Target, a polynucleotide kinase (PNKP) phosphatase domain-containing protein: MLDVGHSEVRNVIFDLDGTLALCDHRRHHVEGDVKNWDAFFAECDRDTVNEPIARLFRFYRDSPLHRVWILSGRSGTEETHYKTVSWLVGNDLTPVSFGMRDIPVNEAAQRVSLRQYGDRRPDVEVKLEMIRQHGLTPENTEIVFDDRNCMVNAWRLWGFQCCQVAEGDF

Starting design, an 80-residue minibinder: SKEEIFDEVFSELEKYFEKYGLSEALEMAKSAKELGADNETEQFKLVLASLMVLFVKKKMSTEDAEELVKKFQEKFAEDD

The site includes a target helix bearing Glu78, His81, Tyr82, Val85 and Val89, a loop with Phe98 and Ile103, and a helical stretch from Val105 to Ala109. The binder's helix 3 lies across this largely hydrophobic surface, with helix 2 beside target Glu78 and helix 4 beside target Ile103. Every structure and binding effect described here is predicted by computation, not measured. All mutations are in the binder.

Problem: Binder Leu22, in a loop, rests against target Glu78. What does L22K do?

Solution: The modelled interaction gets far weaker, and no reliable bound arrangement emerges. Lysine could in principle pair with glutamate, but leucine's shape may be needed to seat the loop.

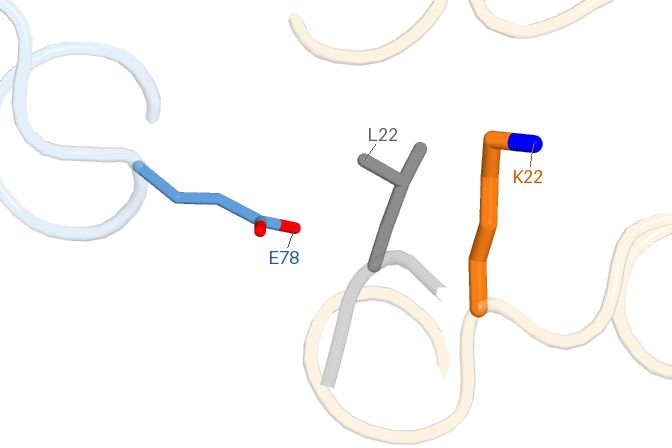
L22K beside target Glu78, with the old side chain gray, the new one orange and target residues blue. Throughout, dashed lines are the polar contacts of just the one model drawn; a bond that most other predictions lack is treated as absent in the text.

Problem: In helix 3, binder Leu48 touches target Val89 and Phe98. How does the isomer swap L48I fare?

Solution: This variant is expected to be a stronger binder and becomes the best design so far. Ile48 keeps those partners and adds target Ile103 and Val105, so its branching probably fits the hydrophobic patch better. Elsewhere, binder Gln73 gains a hydrogen bond to the backbone of target Met100.

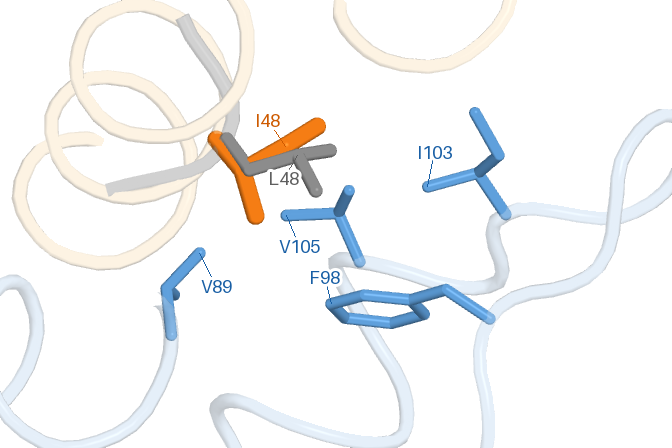
L48I among target Val89, Phe98, Ile103 and Val105.

Problem: Binder Glu24, in helix 2, hydrogen-bonds to target Glu78 and Glu79 but shares their negative charge. What follows from E24K?

Solution: Predicted binding hardly changes, so Glu24 stays. Lysine removes the repulsion and loses the Glu79 bond, while its backbone still bonds to Glu78, which may be what matters here.

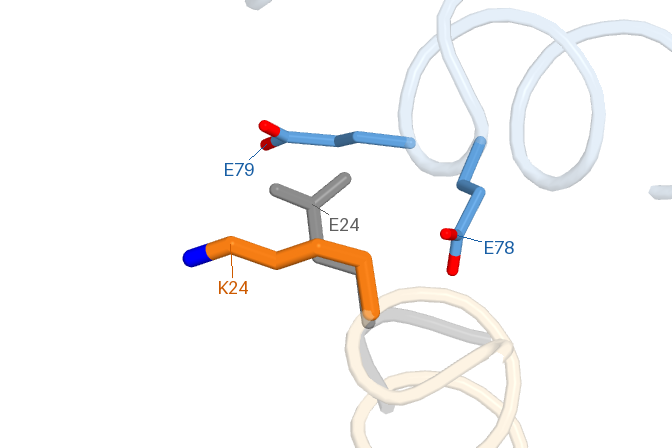
E24K near target Glu78 and Glu79.

Problem: In helix 4, binder Gln73 touches target Ile103 and bonds to the backbone of target Met100. What happens with Q73S?

Solution: The modelled interaction is about as strong as before, and the mutation is set aside. Serine loses the bond and only grazes the target loop, suggesting that glutamine's contacts add little.

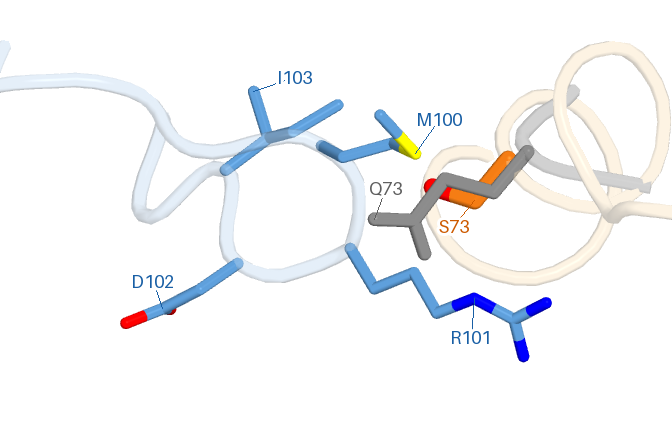
Q73S beside target Met100, Arg101, Asp102 and Ile103.

Problem: Binder Ala29, in helix 2, sits against target Tyr82. What is the effect of A29R?

Solution: A weaker binder is expected. Arginine finds no lasting partner, and binder Ser23 and Glu24 lose their backbone hydrogen bonds to target Glu78. The long side chain probably pushes helix 2 out of place.

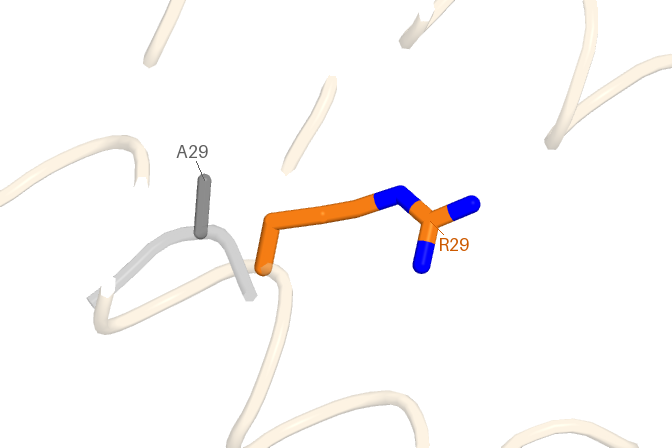
A29R with the old binder overlaid on the new pose, and no target residue near enough to draw.

Problem: Binder Leu22 lies against target Glu78. How does L22I compare?

Solution: The modelled interaction gets weaker. Isoleucine still touches Glu78, although binder Gln73 loses its bond to target Met100. The local contacts do not explain the result; perhaps the loop needs leucine's particular shape.

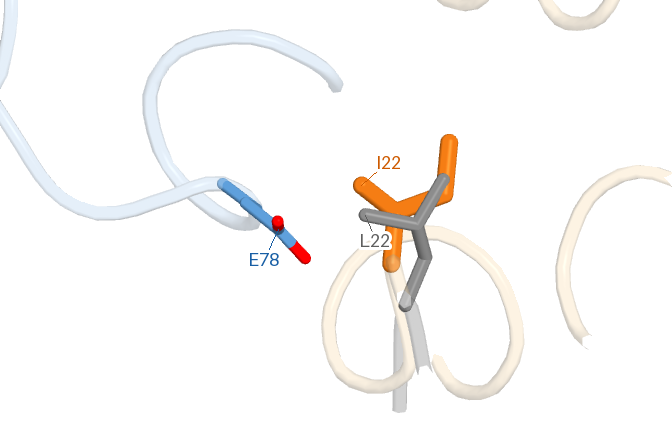
L22I next to target Glu78.

Problem: Binder Lys57, at the end of helix 3, only brushes target Gly76 and His81. What does the charge reversal K57D bring?

Solution: The modelled interaction gets stronger, and K57D joins L48I in the best design so far. Aspartate nestles against target His81 and Tyr117 and hydrogen-bonds to both. Their side chains can donate hydrogen bonds, which likely suits a short acceptor better than lysine.

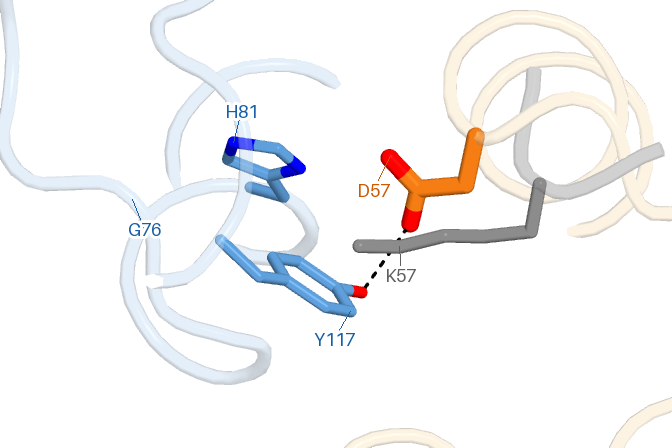
K57D with target Gly76, His81 and Tyr117.

Problem: Binder Ala29 faces the ring of target Tyr82. What if A29W places another aromatic ring there?

Solution: This variant is expected to be a far weaker binder. Tryptophan still touches Tyr82, so the contacts alone give no explanation. Taken with arginine, it suggests that there is room only for a small residue.

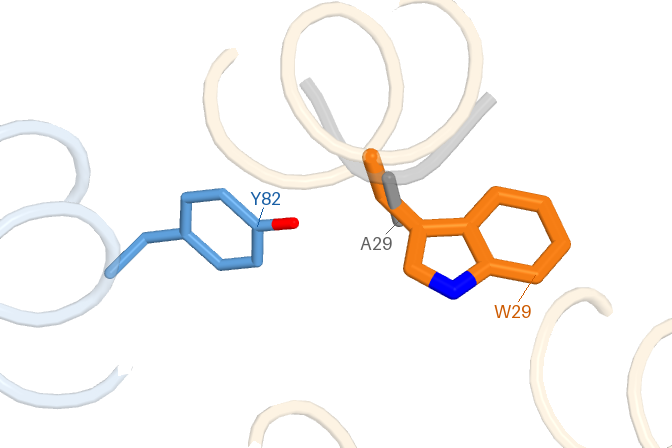
A29W beside target Tyr82.

Problem: Binder Gln73 now bonds to the backbone of target Arg101 and touches target Ile103. Where does Q73Y lead?

Solution: It leads to a weaker modelled interaction. Tyrosine bonds to the backbone of target Gly99 and Met100, but binder Phe44, Leu51 and Phe76 lose contact with target Phe98, Val105 and Met100, respectively. Accommodating the ring may cost more than its bonds repay.

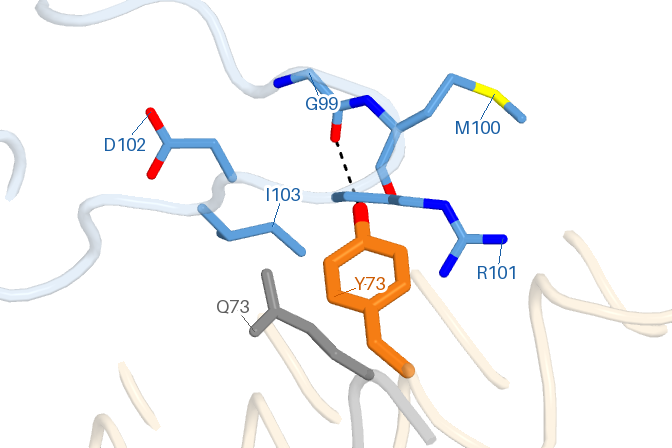
Q73Y along the target loop from Gly99 to Ile103.

Problem: Binder Lys58, in the loop after helix 3, has no persistent target partner. Does K58R matter?

Solution: Predicted binding stays level, and lysine is retained. Arginine finds no partner either, so this position seems to lie outside the interface.

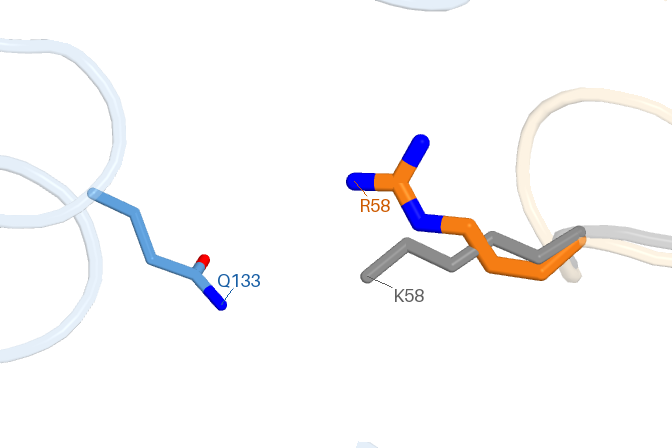
K58R with target Gln133.

Problem: Binder Glu24 remains close to the like-charged target Glu78. What comes of the neutral replacement E24M?

Solution: The variant is expected to bind about equally well and is not kept. Methionine preserves the backbone bond and lies against target Glu78 and Glu79. Again, side-chain charge appears unimportant.

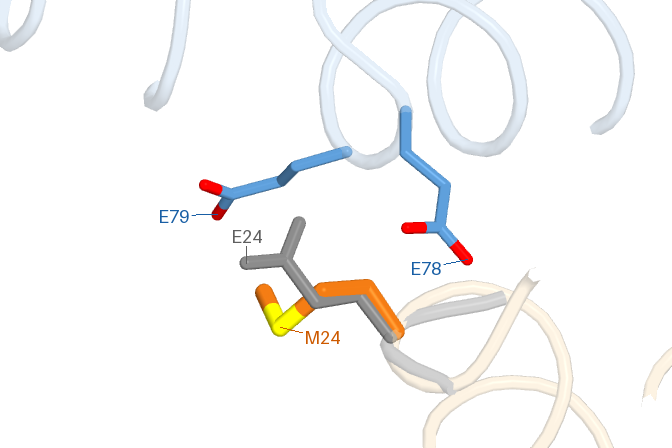
E24M beside target Glu78 and Glu79.

Problem: In helix 3, binder Met52 sits among target Val85, Thr94, Ala108, Ala109 and Val112. How does this pocket respond to M52F?

Solution: The modelled interaction weakens. Phenylalanine keeps these neighbours and adds target Phe98 and Val105, while binder Ala49 loses target Val89. A rigid ring probably fits less comfortably than flexible methionine, despite touching more.

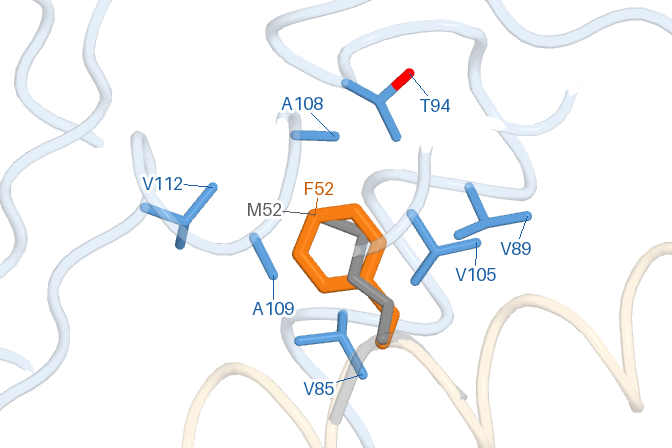
M52F among target Val85, Val89, Thr94, Val105, Ala108, Ala109 and Val112.

Problem: Binder Leu51, also in helix 3, leans on target Val105. What does L51M change?

Solution: Expected binding is much the same, so leucine remains. Methionine only skims Val105, suggesting that this contact is a minor one.

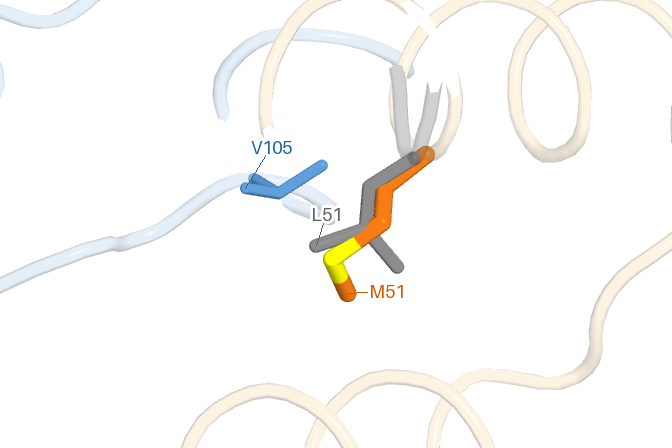
L51M next to target Val105.

Problem: Binder Phe55, late in helix 3, covers target Asn106 and Ala109. What happens when F55S removes its ring?

Solution: A stronger binder is expected, and the best design so far takes on F55S. Serine itself makes little contact, but in helix 4, binder Thr62 gains a backbone hydrogen bond to target Asn106, and binder Val69 reaches target Val105. The ring may have been holding that helix away.

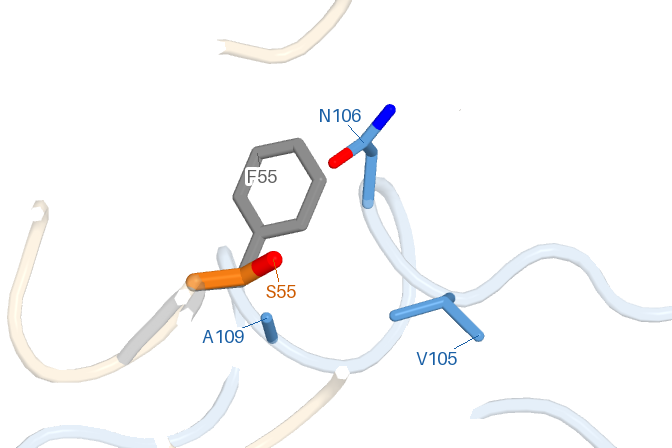
F55S near target Val105, Asn106 and Ala109.

Problem: Binder Ser23 begins helix 2 and bonds through its backbone to target Glu78. How does S23N fare?

Solution: The modelled interaction holds steady, and serine stays. Asparagine makes the same bond, presumably because it needs only the main chain. Binder Lys45 loses contact with target Val89 at no evident cost.

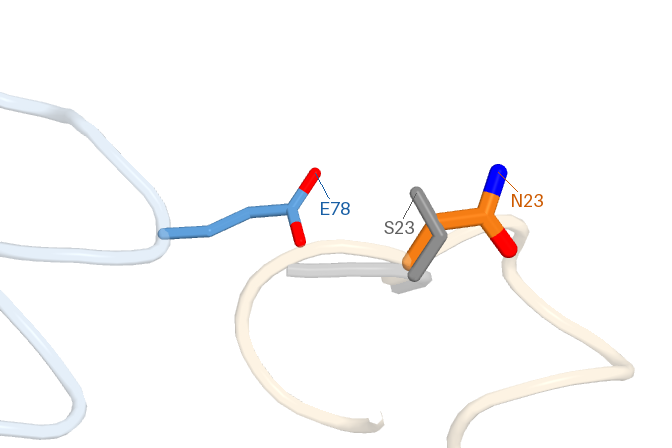
S23N beside target Glu78.

Problem: Binder Ile48 contacts target Val89, Phe98, Ile103 and Val105. What results from I48N, which is similar in size but polar?

Solution: The variant is expected to be a weaker binder. Asparagine retains only Phe98, and binder Lys45 loses target Val89. An amide likely gives up water here without finding hydrogen bonds in return.

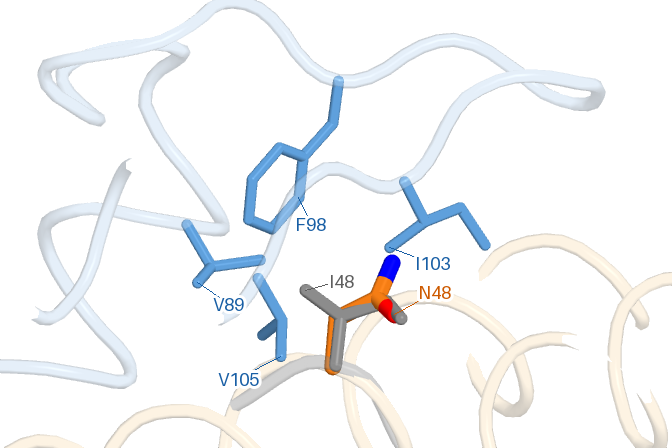
I48N among target Val89, Phe98, Ile103 and Val105.

Problem: Binder Glu24 rests on target Glu78 and offers it a backbone bond. What about shortening it with E24S?

Solution: No appreciable change in binding is predicted, so the mutation is left out. Serine adds a side-chain hydrogen bond to Glu78, while binder Phe76 loses its backbone bond to target Arg101. As with lysine and methionine, the preserved backbone bond at position 24 seems to be what counts.

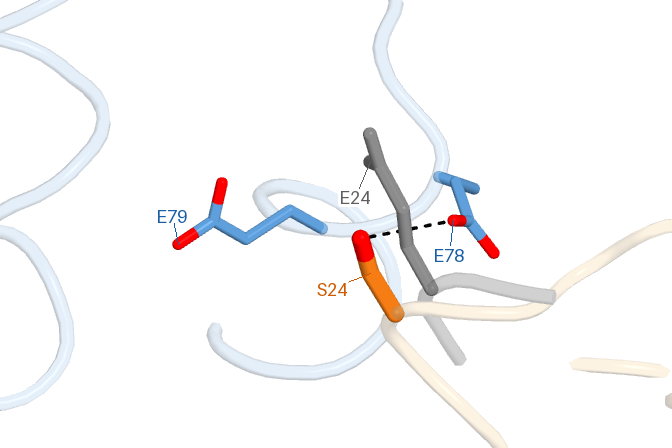
E24S near target Glu78 and Glu79.

Problem: In helix 2, binder Met28 spans target Glu79, Tyr82 and Lys83. What does M28L do?

Solution: The modelled interaction is essentially unchanged, and methionine is kept. Leucine holds Glu79 and Tyr82 but misses Lys83, a contact that appears dispensable.

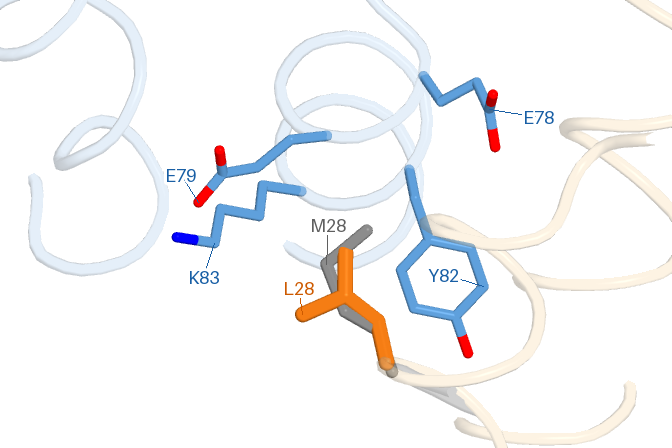
M28L with target Glu78, Glu79, Tyr82 and Lys83.

The best design overall combines L48I, F55S and K57D, and is expected to be a far stronger binder than the start.

Its sequence: SKEEIFDEVFSELEKYFEKYGLSEALEMAKSAKELGADNETEQFKLVIASLMVLSVDKKMSTEDAEELVKKFQEKFAEDD

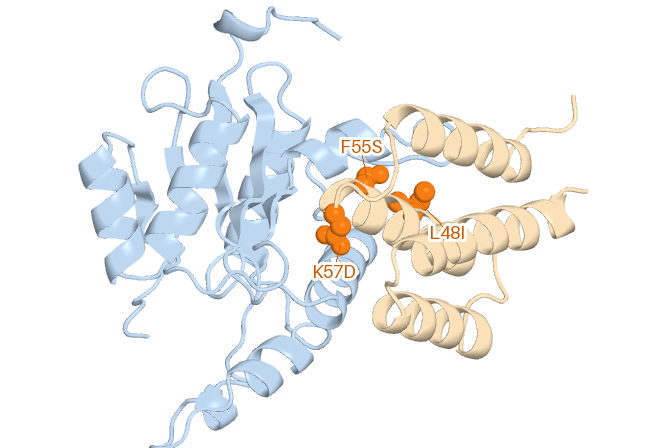
The final complex, with the target pale blue, the binder pale orange and the side chains of L48I, F55S and K57D as orange spheres.

What, then, does this target want? The predictions favor a hydrophobic face on binder helix 3, with isoleucine at 48 against target Val89, Phe98, Ile103 and Val105, and flexible methionine at 52 between target Val85 and Ala109. They favor aspartate at 57 to bond with target His81 and Tyr117, and a small serine at 55, which seems to let helix 4 approach. On the other flank, they favor leucine at binder position 22, alanine at 29 against target Tyr82, and the backbone of binder residues 23 to 25 directed at target Glu78.

Binder positions 23, 24, 28, 51 and 58 tolerate the replacements tried. The predictions argue against lysine or isoleucine at 22, bulk at 29, a polar side chain at 48, and aromatic rings at 52 or 73, even where those rings add contacts.